# Reading a minibinder's interface with a transposase, swap by swap

Let's begin with a phenylalanine. It sits near the end of a helical stretch of our target, a transposase, and it is the only one in the binding site. Walk back along that helix and you pass leucines and an isoleucine, a pair of glutamates, and then a histidine.

Here is the target, which may be one domain of the full protein: MSTFKRYDEEFKQSLVNLYQTGKTQSELCKDYGVSTSTLAKWIKQYSQFKLEDNSVLTAKQIQELQKHNAQLEEENLILKKASAIFMQNLK

And here is our starting design, a minibinder of 91 residues: SKGEKEAIDVFERIEASDDAEEVEALSEEARRMFEERVKRFEEYSALAAEGSEEGLIEAGELLLQMIILAGAMKIAHEKRIQKILEEKRNQ

A model of the two together, with the target as the first chain:
Amino acid sequence: MSTFKRYDEEFKQSLVNLYQTGKTQSELCKDYGVSTSTLAKWIKQYSQFKLEDNSVLTAKQIQELQKHNAQLEEENLILKKASAIFMQNLK
Amino acid sequence: SKGEKEAIDVFERIEASDDAEEVEALSEEARRMFEERVKRFEEYSALAAEGSEEGLIEAGELLLQMIILAGAMKIAHEKRIQKILEEKRNQ
């Protein structure tokens, strides 16, 4: 029976923060027993990005904001088309 | 109309809520309601194009509901952004 290790989100974010403050991937893999491919994936997913206002967002938060922004843009296009159709039918 | 009251209720609940999980659930409900109204708008717009006065009235009511629901989802997105920014200031 194999045993699975699960990493909680706080642990993943902590390792990514350590990487961003100067630890190498090699050090983190050795010190915390994580594969290089796993750590690389977490770095891509949980990396923080600076905004113009010095706020910091993770890649995951940016993806969520982009998803919802795209939904709003689509809804605006639908409303523009619907309004045009409705105006044509008034004639 | 009943449909207008439903759309306004969702809008007002999103606007009043300080609970991020509730805002997200209400926003998803608003999205589902919006998509349903788009389908009905297309149906009644086709009837309006054939000269149906009832079709024109129903299409107009649905367009208004679509506008309200899109506004609700926009407010939910603004709250999502504010919640993320508040969390980053506290780190």
């Amino acid at each position: 029976m194999s045993t699975f290790k699960r990493y909680d989100e706080e642990f993943k974010q902590s390792l990514v923060n350590l990487y961003q403050t100067g630890k190498t991937q090699s050090e983190l893999c050795k010190d915390y027993g994580v594969s290089t491919s796993t750590l690389a994936k977490w770095i891509k997913q949980y990396s923080q990005f600076k905004l113009e206002d010095n706020s910091v967002l993770t890649a995951k938060q940016i993806q969520e904001l982009q998803k919802h922004n795209a939904q709003l843009e689509e809804e605006n296009l639908i409303l523009k088309k619907a309004s045009a159709i409705f105006m044509q039918n008034l004639k | 109309s009943k449909g207008e009251k439903e759309a306004i209720d969702v809008f007002e609940r999103i606007e009043a809520s300080d609970d991020a999980e509730e805002v997200e659930a209400l926003s998803e409900e608003a999205r589902r309601m919006f998509e349903e109204r788009v389908k009905r708008f297309e149906e009644y717009s086709a009837l309006a194009a054939e000269g149906s006065e009832e079709g024109l009235i129903e299409a107009g009511e649905l367009l208004l509901q679509m506008i309200i629901l899109a506004g609700a989802m926009k407010i939910a997105h603004e709250k999502r952004i504010q919640k993320i920014l508040e969390e980053k200031r506290n780190q």

Nothing here is measured; every structure and every outcome is a computed prediction.

The binder meets the target with its second and third helices. In each round we make a swap in the best design so far and compare the two.

## 1. F41N

We modify the binder through F41N, and its predicted affinity falls sharply. F41, on the binder's second helix, rests against target A82, I85 and F86. With asparagine there, the binder can't be placed reliably. A small polar amide is presumably a poor substitute for a ring covering such a greasy surface. We keep the phenylalanine.

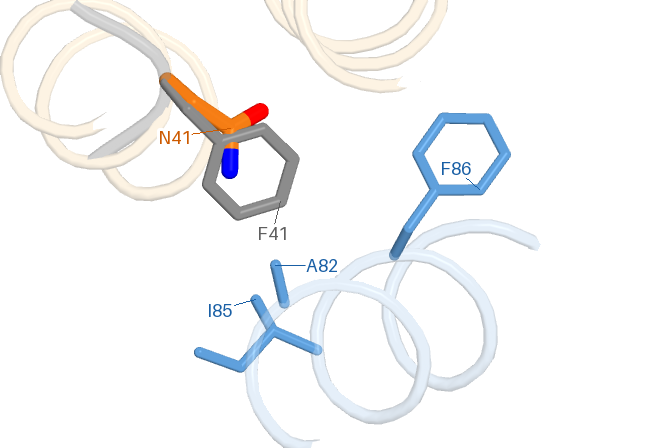
F41N, overlaid on the earlier pose, with the old side chain in gray, the new one in orange, and target A82, I85 and F86 in blue. Here and below, any dashes link polar atoms that lie close in one sampled model; a bond that most other predictions lack is treated as absent in the text.

## 2. L63M

There is reason to expect that L63M makes binding much weaker. From the binder's third helix, L63 leans on target A82 and F86, and the methionine version yields no trustworthy complex. Notice that both side chains are hydrophobic. That suggests shape matters here, with branched leucine fitting where a longer, floppier chain does not.

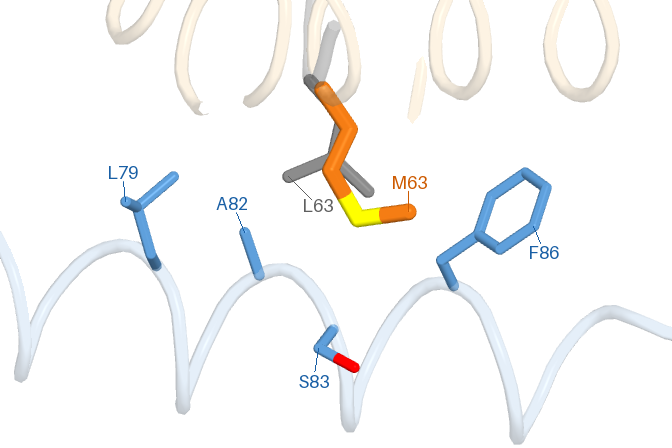
L63M beside target L79, A82, S83 and F86.

## 3. M73R

Within the binder, M73R increases the predicted affinity. The methionine, on helix three, simply lies against target E75. Arginine keeps that contact, adds a salt bridge to the same glutamate, and hydrogen bonds to target Q71.

Elsewhere, binder K74 gains a hydrogen bond to target N76, while binder R31 loses its bridge to E75 and binder A59 leaves target F86. Matching a polar, acidic patch seems to outweigh those losses. We carry M73R forward.

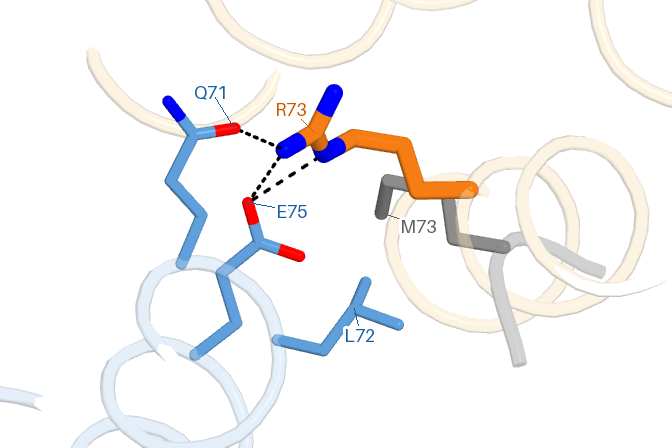
M73R with target Q71, L72 and E75.

## 4. R31E

Next we assess R31E, and its modelled binding is far weaker than that of the best design so far. By now R31, on binder helix two, only grazes target Q71 and E75, yet reversing its charge leaves the bound arrangement uncertain. The likely trouble is repulsion from E75, since charges act without close contact. R31 stays.

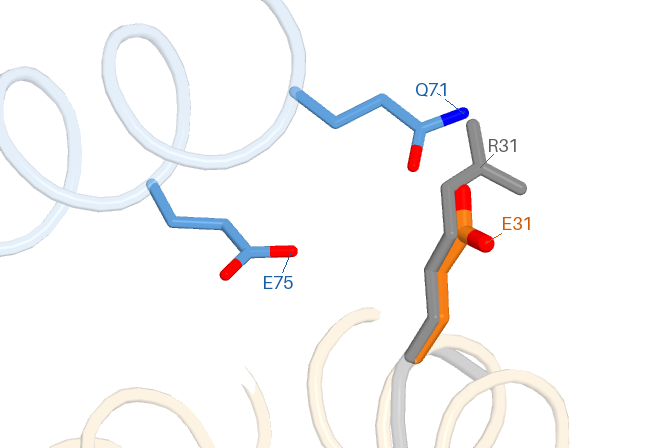
R31E, overlaid on the earlier pose, near target Q71 and E75.

## 5. K74P

In silico, the K74P variant's affinity declines steeply. The binder's lysine lies along target L72 and hydrogen bonds to N76; with proline, no dependable complex emerges. Proline removes that side-chain donor and also lacks the backbone NH that a helix relies on, so it may well distort helix three.

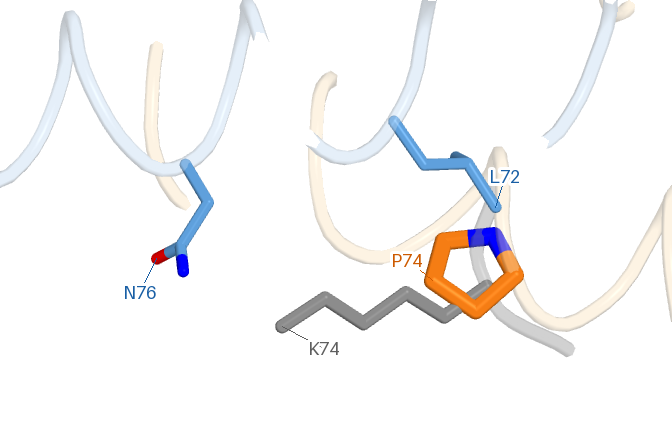
K74P opposite target L72 and N76.

## 6. F34G

With F34G in the binder, predicted affinity drops a long way. F34 reaches from helix two to target E75, I78 and L79. Glycine has no side chain to fill that space, and the binder's position becomes doubtful. Lost hydrophobic burial and a more flexible helix could both contribute.

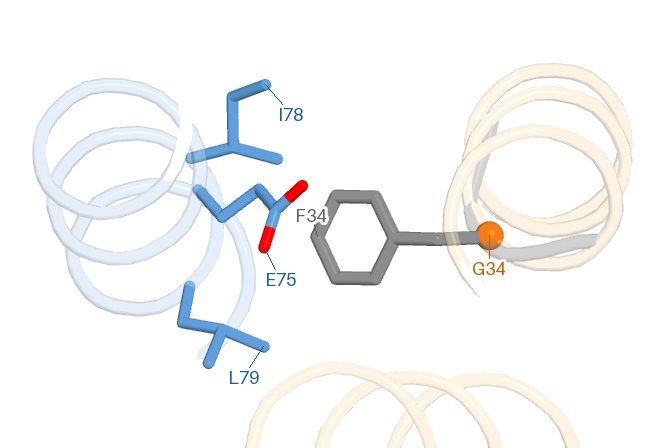
F34G, overlaid on the earlier pose, with target E75, I78 and L79.

## 7. E87D

We can expect E87D to make binding neither stronger nor weaker. At this position, late in binder helix three, neither acid keeps a consistent hold on the target. Shortening the side chain while preserving its charge apparently disturbs little. With nothing gained, we stay with E87.

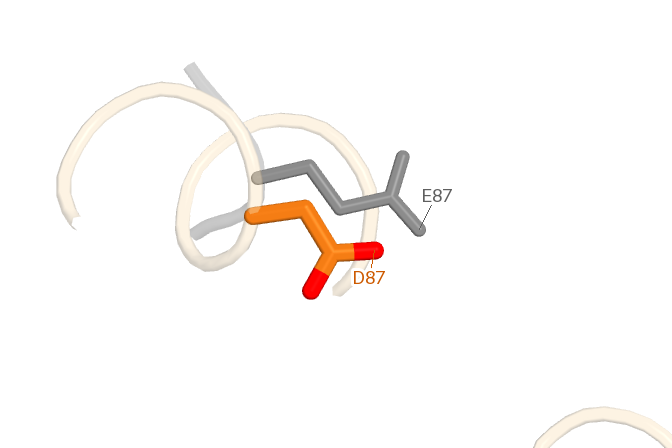
E87D, with the old binder overlaid on the new pose and no target residue near enough to draw.

## 8. A49L

The A49L swap greatly decreases the binder's computed affinity. Alanine, on helix two, only brushes target N89, and leucine does the same. The extra bulk might disturb the binder's own packing, but the contacts don't explain this result. We keep the alanine.

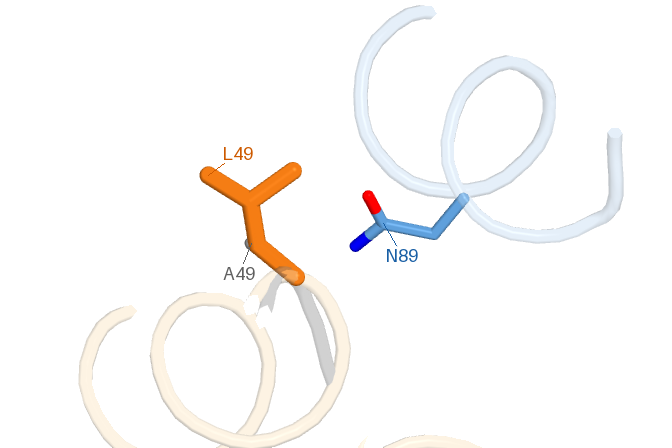
A49L near target N89, with the old binder overlaid on the new pose.

## 9. E24S

Now take E24S, whose predicted binding is on par with the best design so far. E24, on binder helix two, has only a glancing contact with target H68, and serine has no lasting contact at all. That touch seems to be worth little. The swap isn't carried forward.

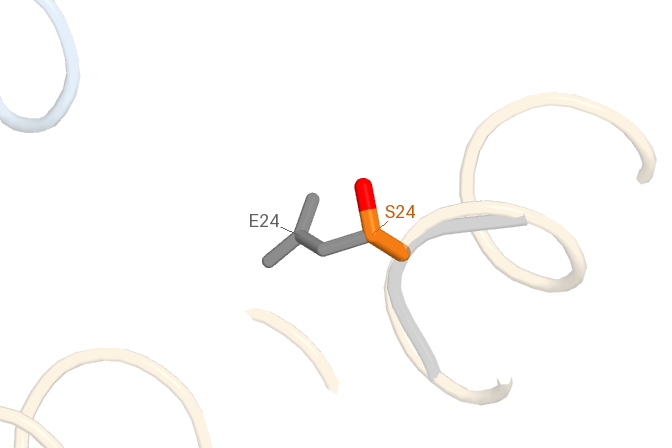
E24S, with the old binder overlaid on the new pose and no target residue close enough to show.

## 10. R80L

In the calculation, R80L brings a large decline in affinity. R80, on binder helix three, stretches across target L65 and H68, whereas the leucine variant finds no convincing placement. You might think leucine would suit L65, but it may lack the reach, or the polar tip, that this mixed surface calls for.

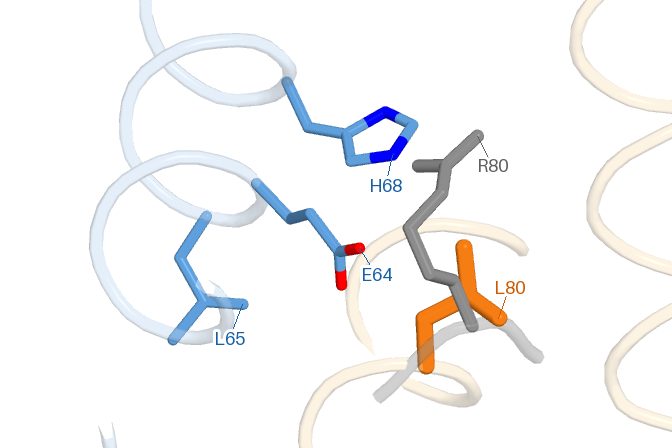
R80L alongside target E64, L65 and H68.

## 11. K88A

We alter the binder through K88A, and its predicted affinity rises. Near the end of helix three, the lysine touches target V56 and hydrogen bonds to Q61. Alanine gives up that bond and settles against S55 and V56 on a target strand, while binder I84 picks up contact with Q61. A small side chain plausibly lets helix and strand sit more snugly. K88A joins M73R in the best design so far.

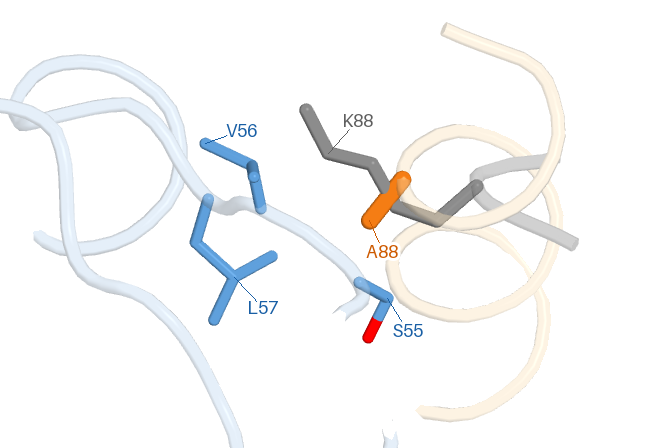
K88A with target S55, V56 and L57, the old binder overlaid on the new pose.

## 12. S45R

S45R is expected to make binding far weaker. S45, on binder helix two, makes a hydrogen bond involving backbone with target N89. Arginine loses it and lies against target I85 instead, and binder A59 regains target F86. Those new contacts evidently don't compensate, perhaps because the close approach to N89 needs a small residue. Serine stays.

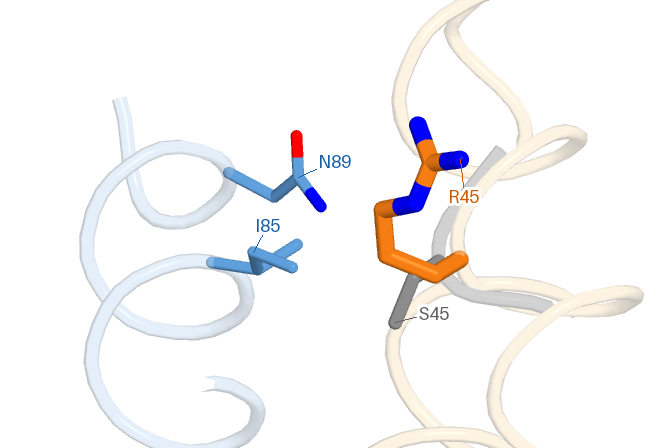
S45R near target I85 and N89.

## 13. A88R

Within the binder, A88R decreases the modelled affinity. Alanine sits against target S55 and V56; arginine contacts V56 and L57 and hydrogen bonds to the V56 backbone. So lysine and arginine each offer a side-chain hydrogen bond here, and each trails alanine. Pinning down a long, charged chain may cost more than the bond returns.

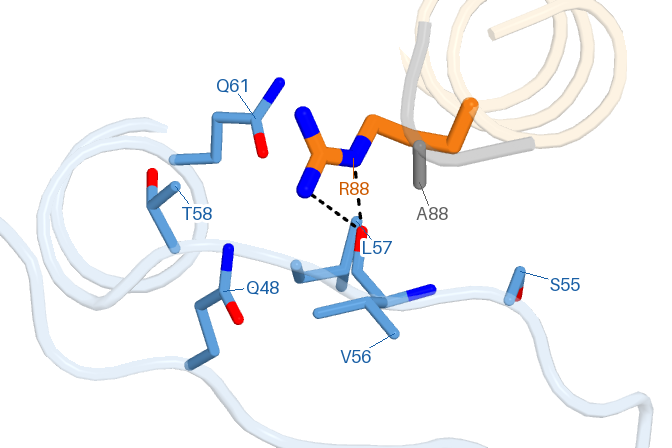
A88R among target Q48, S55, V56, L57, T58 and Q61.

## 14. M66L

The variant before us is M66L, and its computed binding matches that of the best design so far. Methionine, on binder helix three, presses on target L79. Leucine only skims it, and binder R73 loses its packing against target E75. These small losses appear tolerable, though we retain M66.

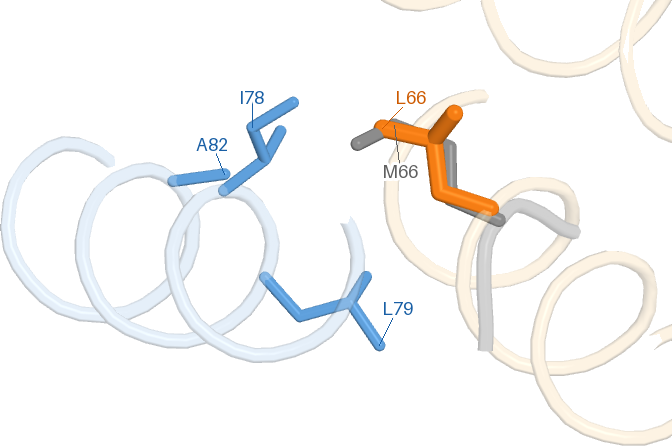
M66L facing target I78, L79 and A82.

## 15. R89E

In silico, R89E lowers affinity relative to the best design so far. R89, near the binder's C terminus, lightly touches target D53 and S55, and glutamate keeps only the faint S55 contact. Binder R73 also loses its packing on target E75. Putting a negative charge near D53 is a plausible cause, and we keep the arginine.

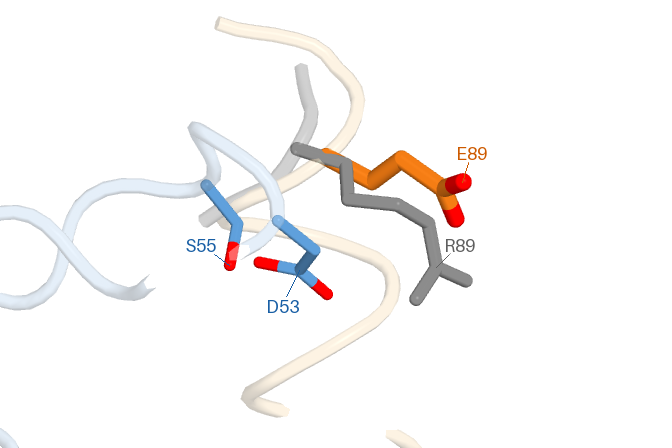
R89E near target D53 and S55.

## 16. I67L

We change the binder through I67L, and predicted affinity holds steady. On helix three, isoleucine hardly reaches target L79, while leucine rests properly against it. Either hydrophobic shape seems acceptable, and a fuller contact need not mean a better design. I67 remains.

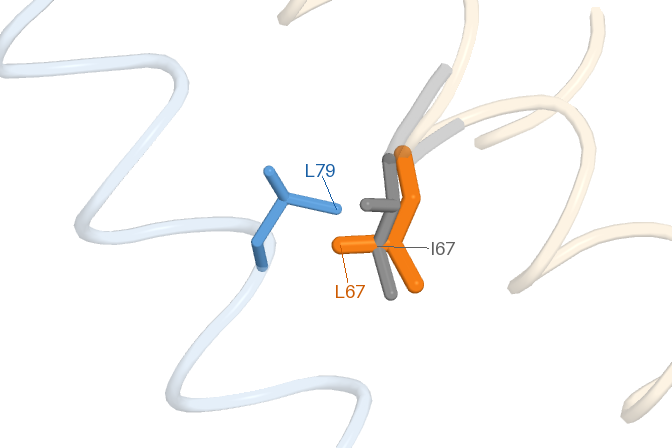
I67L beside target L79.

## 17. E35F

There is reason to expect that E35F makes binding stronger. The glutamate, on binder helix two, has no persistent partner on the target; phenylalanine lies against I78. Meanwhile binder R31 engages target Q71 and forms salt bridges with E74 and E75.

The ring covers hydrophobic surface, and removing a negative charge may also free R31 to face the target's acids. This swap can't separate those effects. We carry E35F forward.

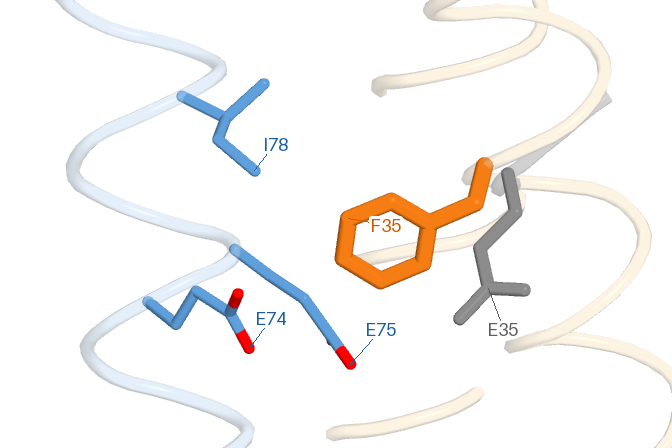
E35F with target E74, E75 and I78.

## 18. F34D

The F34D change sharply decreases the binder's predicted affinity. Phenylalanine's contacts with target E75, I78 and L79 vanish, and aspartate forms no stable replacements. Binder F35 comes off I78, and binder R31 loses target Q71 and its bridge to E75.

Other contacts appear, between binder F41 and target I85, binder A70 and target L79, and, by hydrogen bond, binder H77 and target H68, but they don't rescue it. As with glycine, losing the ring is the likely problem, perhaps compounded by an acid next to E75. We keep F34.

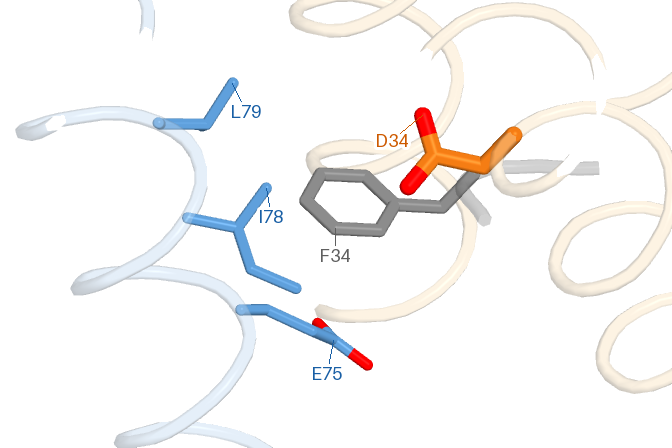
F34D opposite target E75, I78 and L79.

## What this target wants

The best design overall is E35F+M73R+K88A. It is predicted to bind far better than the start, with a confidently modelled interface.

Here is its sequence: SKGEKEAIDVFERIEASDDAEEVEALSEEARRMFFERVKRFEEYSALAAEGSEEGLIEAGELLLQMIILAGARKIAHEKRIQKILEEARNQ

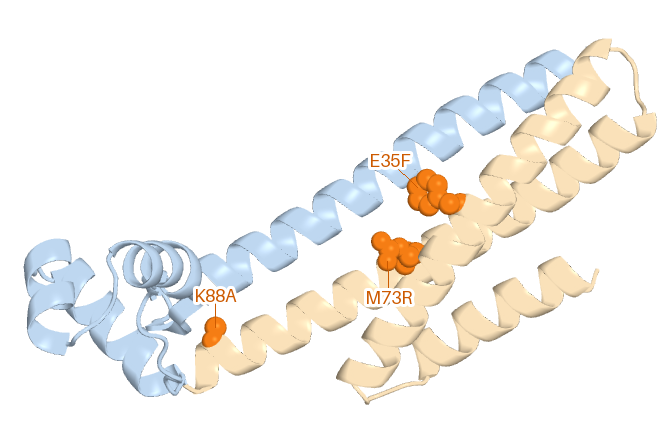
The whole final complex, with the target in pale blue, the binder in pale orange, and side chains that differ from the start as orange spheres.

So what do the predictions favor? First, hydrophobic cover for the target from I78 to F86. Binder F34, F35 and V38 gather around I78, while binder F41 and L63 meet A82 and F86, with binder L56 beside them. Aromatic rings do best among the residues tried at 34, 35 and 41, and leucine is much preferred to methionine at 63. Binder positions 66 and 67, by target L79, each tolerate leucine.

Second, they favor positive, hydrogen-bonding side chains along the polar stretch. Binder R31 and R73 answer target Q71, E74 and E75, binder K74 reaches target N76, and binder R80 joins H77 over target L65 and H68.

Third, they favor small residues at both ends of the site: binder S45 and A49 near target N89, and binder A88 against the target strand, where the final model shows a backbone-to-backbone hydrogen bond with V56.

And they tell us what to avoid: stripping the rings from binder positions 34 and 41, proline at 74, leucine at 80, bulk at 45, 49 or 88, and acids at 31 or 89, where the target has negative charges of its own.